# Fitting a nanobody to a Streptomyces DUF6294 family protein

An isoleucine on one of the target's strands was the landmark of this site, a hydrocarbon side chain with several acidic residues nearby. The target was a DUF6294 family protein from Streptomyces, possibly just one domain of it, and the binder was a 113-residue nanobody. All structures and binding effects described here came from computer prediction, and none was measured in a laboratory.

Target sequence: MGECIGSSAAGEPVEVPPGDFASRAFVWGVLRSGDCEQSNGRIEFRTDDSGTWSCTTRTFSTSTGDIWHARFTVRNAGGLTLFETPTFDSPEMDDGNPPPLYHWSREFIYDSSVFNEIAGVVQHYSC

Starting nanobody: QVQLVESGGGLVQPGRSLRLSCAASGYTIALYPMAWYRQAPGKQRELVASISSRGRTVYADSVKGRFTISRDNGKNTVYLQMNSLKPEDTAVYYCNVGYRTYWGQGTQVTVSS

Modelled complex:
Amino acid sequence: MGECIGSSAAGEPVEVPPGDFASRAFVWGVLRSGDCEQSNGRIEFRTDDSGTWSCTTRTFSTSTGDIWHARFTVRNAGGLTLFETPTFDSPEMDDGNPPPLYHWSREFIYDSSVFNEIAGVVQHYSC
Amino acid sequence: QVQLVESGGGLVQPGRSLRLSCAASGYTIALYPMAWYRQAPGKQRELVASISSRGRTVYADSVKGRFTISRDNGKNTVYLQMNSLKPEDTAVYYCNVGYRTYWGQGTQVTVSS
């Protein structure tokens, strides 16, 4: 799949309250790519081989058809890549006045044998 | 030299079933998540289903309840059982190891009356 040159941003680790599963999570502040904006980005990795990506996106473009593409590189404390996620796509987004917000999430599979090594996450994004 | 060979596609009527196979060679799949993607003409390749090394599965909403991904690590093979096929499922289907950017030729599935 061909992609335009995109941007990247490191996520900030956040504390996850004790719950049914051990988990680790990372969040992003506001990101912009082209005419698109992402807010409330959060990725969570759980010890059951699963994780969840969620965020809010919108476009300020006067043309239709914008899609936020997000892919994540997951790293250990030394900066070595442990794995990468699939690319997650937003719904097709239209502008408006005000631009509509699109809240979306995606569940994904990863190899949780590396869970205890997860120390950093970089989002690679384009729109 | 990782090679992934998809098979099992064909032309079927709506409501019918197909089972796709993906044989891997030059590489053991046992430690990696495996996935099926599909690409319809003029559209982006999309993730259909994935399965962890330990058998946890996730599906795209459009196929949930109709498709089942499975793996046989002893045969180094991953499968996609596709039930209740719809014309919207028409696409070339690709298997994938570890969400890498390597792709085989795929197998064509066409659902048409």

Numbering runs sequentially along each chain, without an antibody scheme. In the starting model, the binder's Ser50 and Val58 rested against that isoleucine, target Ile109. Binder Ser52, Arg54 and Arg56, also in CDR2, engaged target Asp49, with Arg56 reaching Asp48 and Glu107 too. Framework Leu47 and CDR3 Tyr99 met target Pro86.

Each trial mutated the best nanobody so far, called the reference.

## Trial 1: p.Gly98Lys

With p.Gly98Lys, the binder was predicted to hold the target far more loosely. Gly98 in CDR3 had only grazed target Glu84. Lysine might seem a natural partner for that acid, but the variant had no reliable placement on the target. Perhaps there was no room for a side chain, or the loop needed glycine's flexibility.

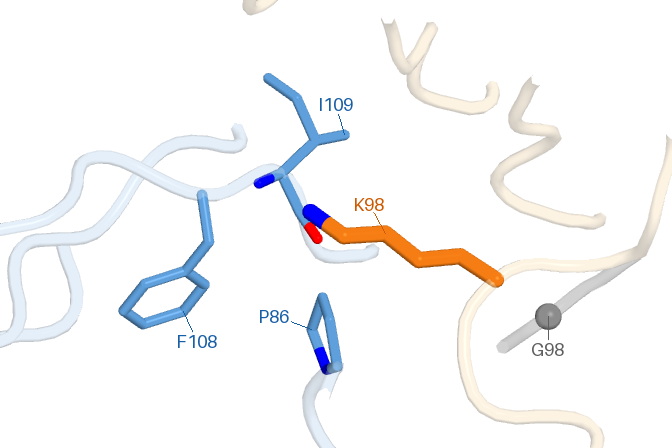
The p.Gly98Lys variant laid onto the earlier pose near Pro86, Phe108 and Ile109, with the old residue gray, the new one orange and target residues blue. These views use one predicted model apiece and draw its polar contacts as dashes; the description keeps to bonds found in a majority of the models.

## Trial 2: p.Thr101Asn

Predicted binding after p.Thr101Asn improved, and this variant became the reference. Neither threonine nor asparagine at this CDR3 position touched the target consistently, so the contacts did not explain the gain. An effect on the loop's shape was one possibility.

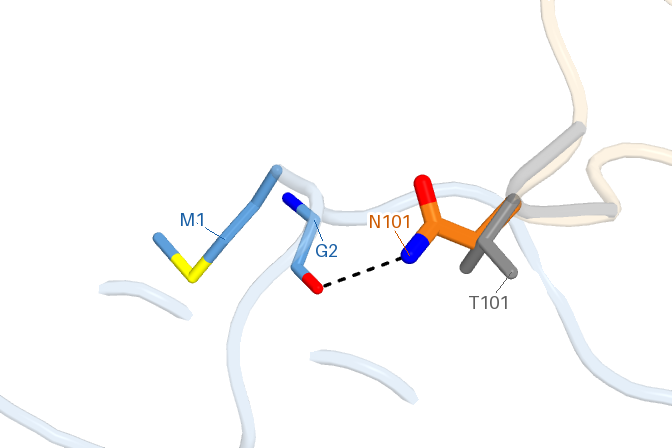
The p.Thr101Asn mutation, with target Met1 and Gly2.

## Trial 3: p.Pro33Leu

The p.Pro33Leu mutation was a predicted step back from the reference. In CDR1, proline had brushed target Ile109, Tyr110 and Asp111. Leucine nestled against the first two and made a backbone hydrogen bond to Asp111, which binder Ser53 now bonded as well. However, binder Arg56 lost its salt bridge to Glu107, and Tyr99 lost its packing with Ile109. The local gains apparently did not cover the cost elsewhere.

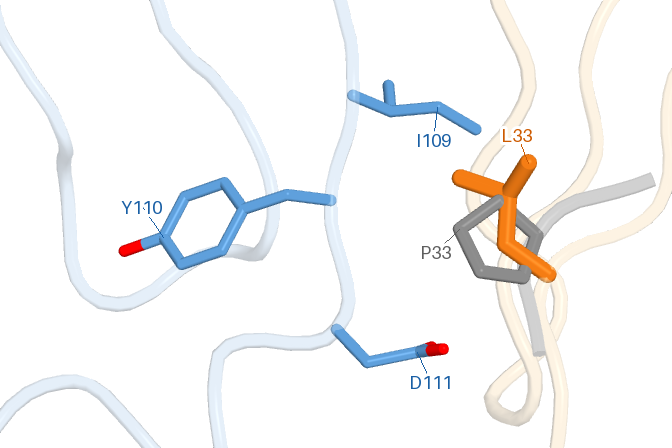
The p.Pro33Leu mutation beside target Ile109, Tyr110 and Asp111.

## Trial 4: p.Arg56Gly/p.Tyr99Phe

The pair p.Arg56Gly/p.Tyr99Phe yielded a binder expected to grip much less firmly. Arg56 had formed salt bridges with target Asp48 and Glu107 while lying against Asp49 and Ile109. Tyr99 had covered target Thr85, Pro86 and Ile109 and hydrogen-bonded to the Ile109 backbone. With the arginine side chain and tyrosine hydroxyl both gone, no dependable complex emerged, and the blame could not be divided.

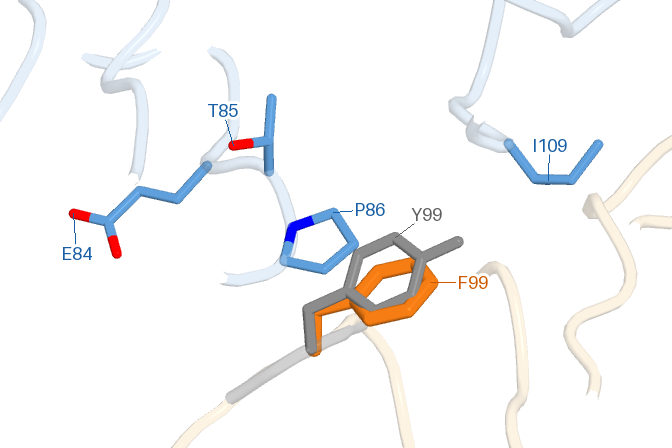
The p.Tyr99Phe mutation laid onto the earlier pose, near target Glu84, Thr85, Pro86 and Ile109.

## Trial 5: p.Ser52Glu/p.Gly98Ser

The binder with p.Ser52Glu/p.Gly98Ser fell far short of the reference in the prediction. Ser52 had hydrogen-bonded to target Asp49, so glutamate would have put one acid against another. Serine also added bulk at binder position 98, near target Glu84. Either could have caused the uncertain docking.

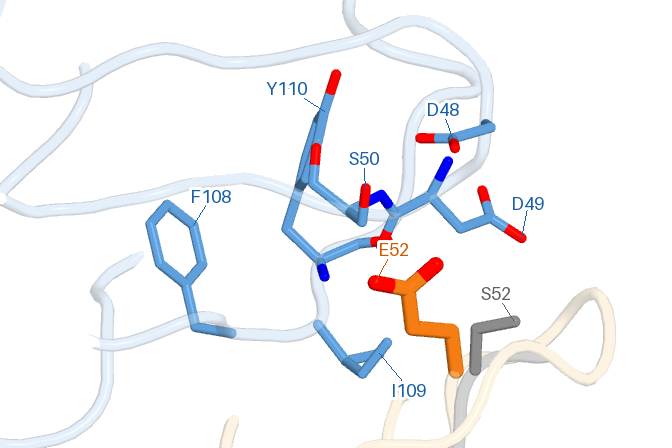
The p.Ser52Glu mutation laid onto the earlier pose, with target residues including Asp48, Asp49 and Ile109.

## Trial 6: p.Ser52His/p.Tyr99Trp

Carrying p.Ser52His/p.Tyr99Trp, the nanobody was modelled as binding much more loosely. Histidine replaced the small hydroxyl partner of target Asp49, while tryptophan replaced the ring that lay over Thr85 and Pro86. Crowding at either position was plausible, but the model offered no trustworthy arrangement to inspect.

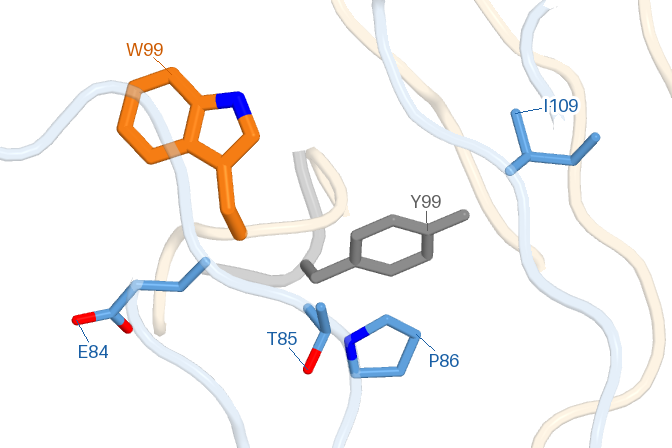
The p.Tyr99Trp mutation laid onto the earlier pose, near target Thr85, Pro86 and Ile109.

## Trial 7: p.Arg56Thr

Computed binding after p.Arg56Thr deteriorated sharply, and the binder's position became uncertain. Threonine was too short and lacked the charge to reproduce arginine's salt bridges with target Asp48 and Glu107. This reference seemed to depend on that long CDR2 side chain.

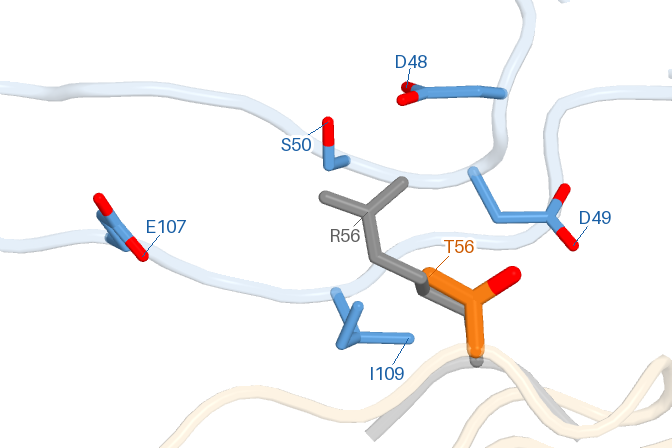
The p.Arg56Thr mutation near target Asp48, Asp49, Glu107 and Ile109.

## Trial 8: p.Arg54Tyr/p.Gly98Tyr

The combination p.Arg54Tyr/p.Gly98Tyr was a large predicted regression, with no convincing bound arrangement. Arg54 had made a salt bridge to target Asp49 and hydrogen bonds to Ser112 and the Thr47 backbone. One tyrosine removed that charge, and the other put a large ring where glycine had skimmed target Glu84. Their effects could not be separated.

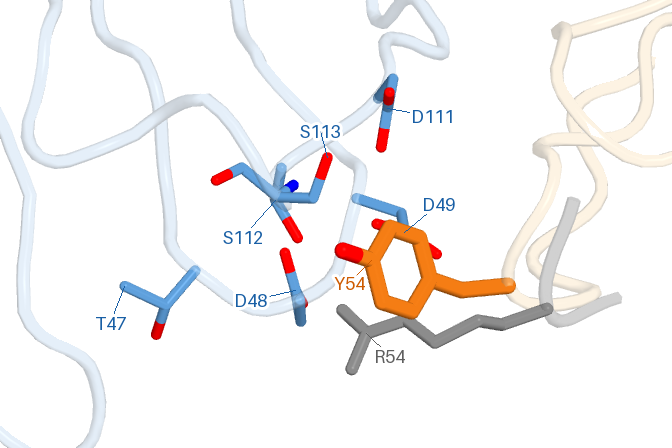
The p.Arg54Tyr mutation laid onto the earlier pose, near target Thr47, Asp49 and Ser112.

## Trial 9: p.Arg54Val

On its own, p.Arg54Val gave a binder predicted to grip far less firmly. Valine could offer neither a charge to target Asp49 nor side-chain hydrogen bonds to Thr47 and Ser112. The model could not settle on a complex, suggesting that arginine's polar network helped anchor CDR2.

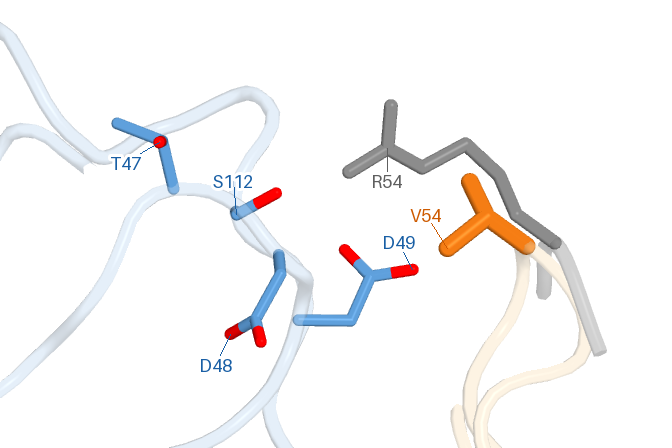
The p.Arg54Val variant laid onto the earlier pose, with target Thr47, Asp48, Asp49 and Ser112.

## Trial 10: p.Thr57Trp

The binder with p.Thr57Trp was computed to underperform the reference. Tryptophan at this CDR2 position made only glancing contact with target Ile109, as threonine had. Next door, binder Arg56 gained packing with target Asp48 and Ser50 but lost its Glu107 salt bridge. The ring seemed to disturb its neighbour without adding useful contact of its own.

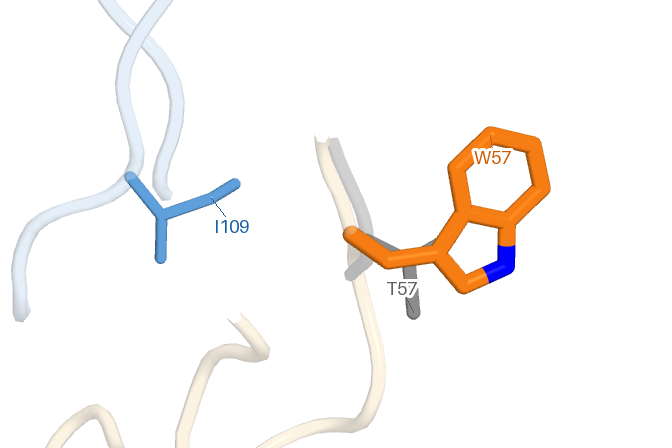
The p.Thr57Trp mutation and target Ile109.

## Trial 11: p.Arg54Glu

With p.Arg54Glu, the nanobody was expected to bind far more loosely and could not be placed with confidence. The mutation reversed the charge facing target Asp49, probably turning attraction into repulsion. Since neutral valine had also fared badly, losing arginine's contacts may have been damaging enough.

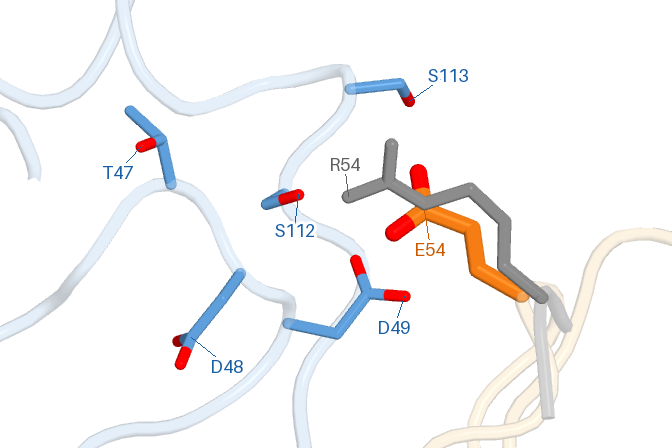
The p.Arg54Glu variant laid onto the earlier pose, near target Asp48, Asp49 and Ser112.

## Trial 12: p.Arg56Phe

Modelled binding after p.Arg56Phe dropped steeply. Phenylalanine could in principle have replaced arginine's packing against target Ile109, but not its bonds to Asp48 and Glu107. No credible docking resulted, so bulk alone appeared insufficient in this reference.

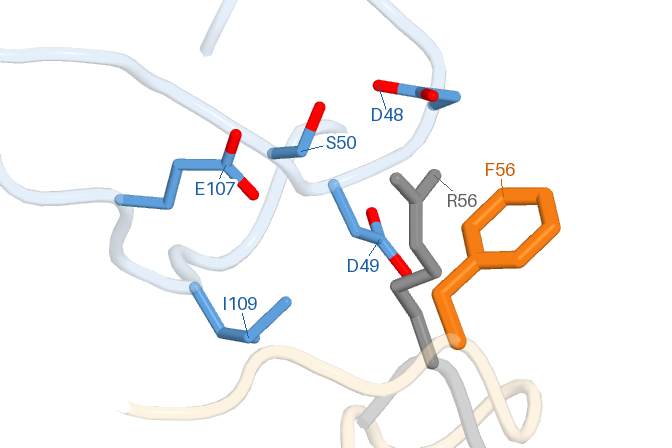
The p.Arg56Phe mutation near target Asp48, Asp49, Glu107 and Ile109.

## Trial 13: p.Arg54Leu

The p.Arg54Leu mutation was a major predicted setback, leaving the bound orientation unresolved. Leucine reached further than valine but was just as unable to pair with target Asp49 or bond to Thr47. This strengthened the inference that the position needed a positive hydrogen-bond donor.

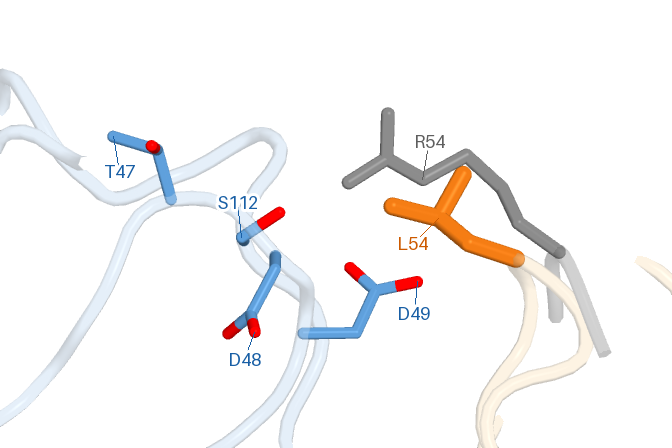
The p.Arg54Leu variant laid onto the earlier pose, with target Thr47, Asp48, Asp49 and Ser112.

## Trial 14: p.Asn101Gln

The p.Asn101Gln mutation produced a weaker predicted grip than the reference. Glutamine kept the amide, extended it by a carbon and just reached target Thr87, whereas asparagine had no lasting contact. That light touch did not account for the decline.

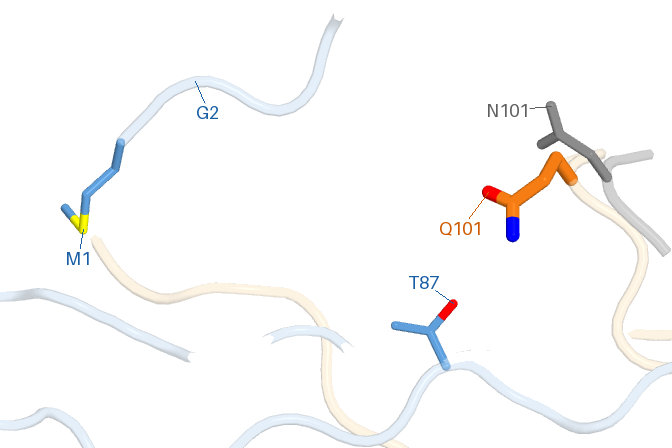
The p.Asn101Gln mutation, with target Met1, Gly2 and Thr87.

## Trial 15: p.Asn101Arg

The binder with p.Asn101Arg trailed the reference in predicted binding. Where asparagine had stayed clear of the target, arginine brought a positive charge close to target Arg71. Repulsion may have contributed, a reminder that a largely acidic site can have basic neighbours.

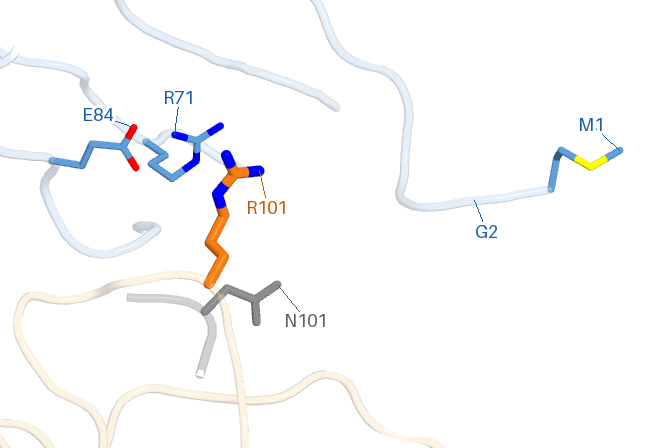
The p.Asn101Arg mutation, with target Met1, Gly2, Arg71 and Glu84.

## Trial 16: p.Asn101Ile

With p.Asn101Ile, predicted binding was much looser. Like asparagine, isoleucine made no persistent target contact, yet binder Tyr99 lost its packing with target Thr85. This hinted at an indirect effect through CDR3. Isoleucine and the original threonine both branch close to the backbone, which may have suited the loop less well than asparagine.

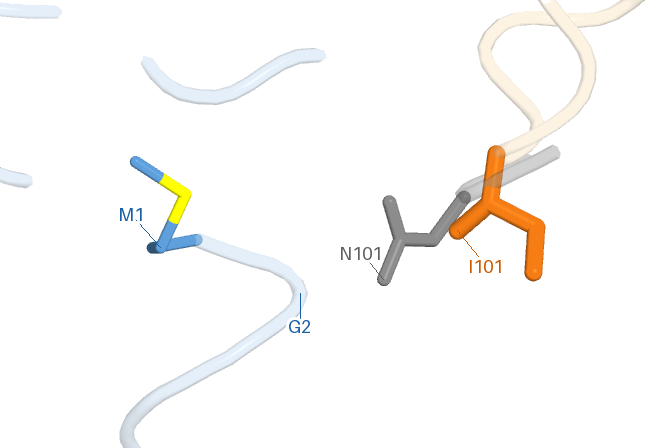
The p.Asn101Ile mutation, with target Met1 and Gly2.

## Trial 17: p.Val58Leu

Expected binding after p.Val58Leu improved, making this the new reference, with Asn101 retained. Valine in CDR2 had lain against target Glu107 and Ile109, and the longer leucine reached Phe108 as well. Fuller hydrophobic coverage of the strand was the likely benefit. Binder Arg56 lost its Glu107 salt bridge here too, so that loss alone did not determine an outcome.

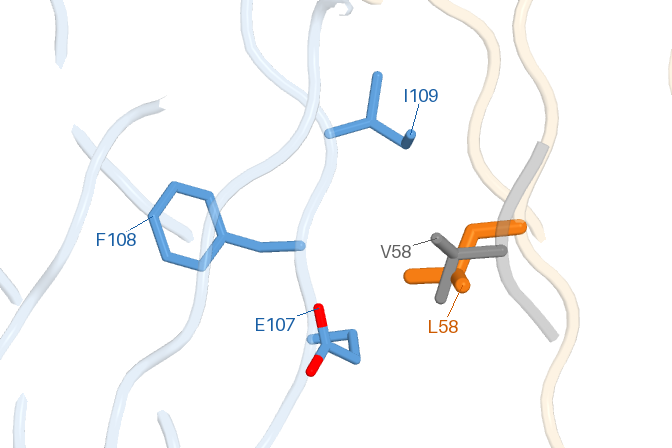
The p.Val58Leu mutation against target Glu107, Phe108 and Ile109.

## Trial 18: p.Pro33Leu/p.Arg56Thr

Together, p.Pro33Leu/p.Arg56Thr were a predicted improvement, and both joined the reference. Leu33 turned proline's faint contacts into packing with target Ile109 and Tyr110, plus a backbone hydrogen bond to Asp111. Thr56 gave up arginine's contacts with Asp48 and Ile109 but hydrogen-bonded to Asp49.

Elsewhere on the binder, Ser53 gained a backbone bond to target Asp111, and Arg54 packed against Asp49 while releasing Ser112. Ser52 lost its packing with Asp49, as did Tyr99 with Ile109.

Each mutation had been harmful alone, before Leu58 was present. Perhaps the added hold around target Ile109 and Asp111 made Arg56 dispensable, but the trials could not distinguish cooperation within the pair from help by Leu58.

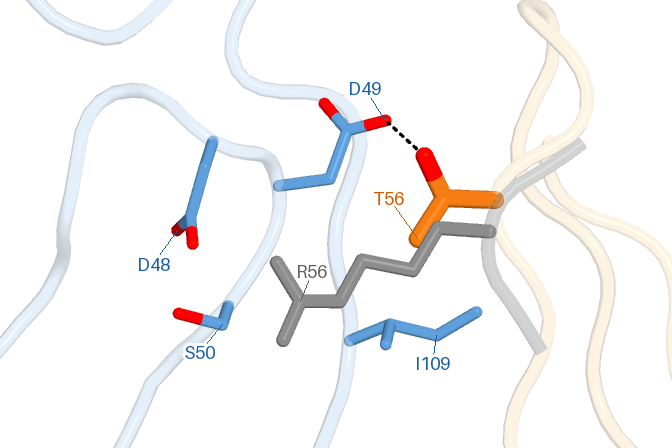
The p.Arg56Thr mutation near target Asp48, Asp49, Ser50 and Ile109.

## Trial 19: p.Leu31Val

The p.Leu31Val mutation gave a binder predicted to grip about as firmly as the reference, which kept its leucine. Both side chains at this CDR1 position only skimmed target Asp111, so shortening it probably sacrificed little.

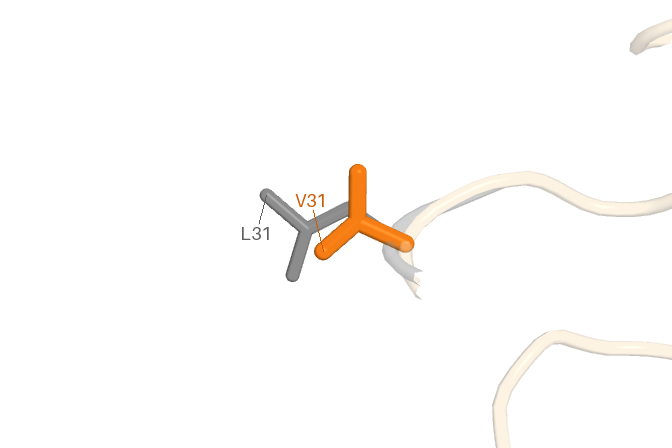
The p.Leu31Val mutation, with no target residue close enough to draw.

## What the predictions favored

The best design came from trial 18 and carried p.Pro33Leu/p.Arg56Thr/p.Val58Leu/p.Thr101Asn. It was predicted to bind far better than the starting nanobody, with a confidently modelled interface.

Final nanobody: QVQLVESGGGLVQPGRSLRLSCAASGYTIALYLMAWYRQAPGKQRELVASISSRGTTLYADSVKGRFTISRDNGKNTVYLQMNSLKPEDTAVYYCNVGYRNYWGQGTQVTVSS

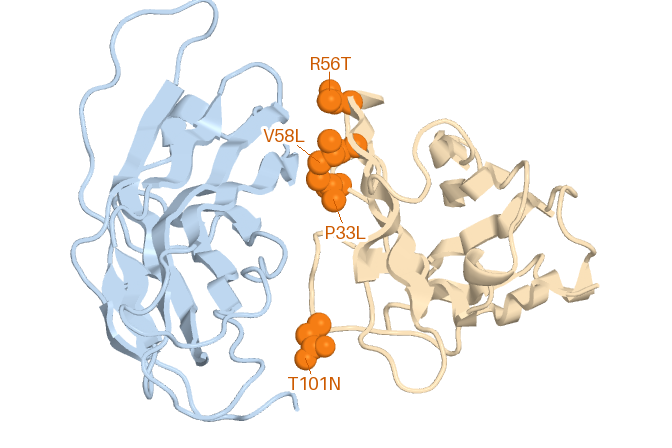
The final complex, with the target pale blue, the binder pale orange and side chains that differ from the start as orange spheres.

The predictions favored hydrophobic coverage around target Ile109, supplied by binder Leu33 and Leu58 alongside Ser50. Binder Leu47 and Tyr99 covered target Pro86, with the tyrosine also bonding to the Ile109 backbone, although neither was tested alone.

The target's acids were best met by hydrogen-bond donors: binder Ser52, Arg54 and Thr56 at Asp49, and Ser53 at Asp111. Arg54 tolerated none of the replacements tried. Position 56 depended on context, with threonine favored only in the company of Leu33 and Leu58. In CDR3, the models preferred to keep Gly98 and favored the short, neutral amide of Asn101.

The predictions argued against acidic or hydrophobic residues at binder position 54, tryptophan at 57, lysine at 98, and longer or hydrophobic side chains at 101.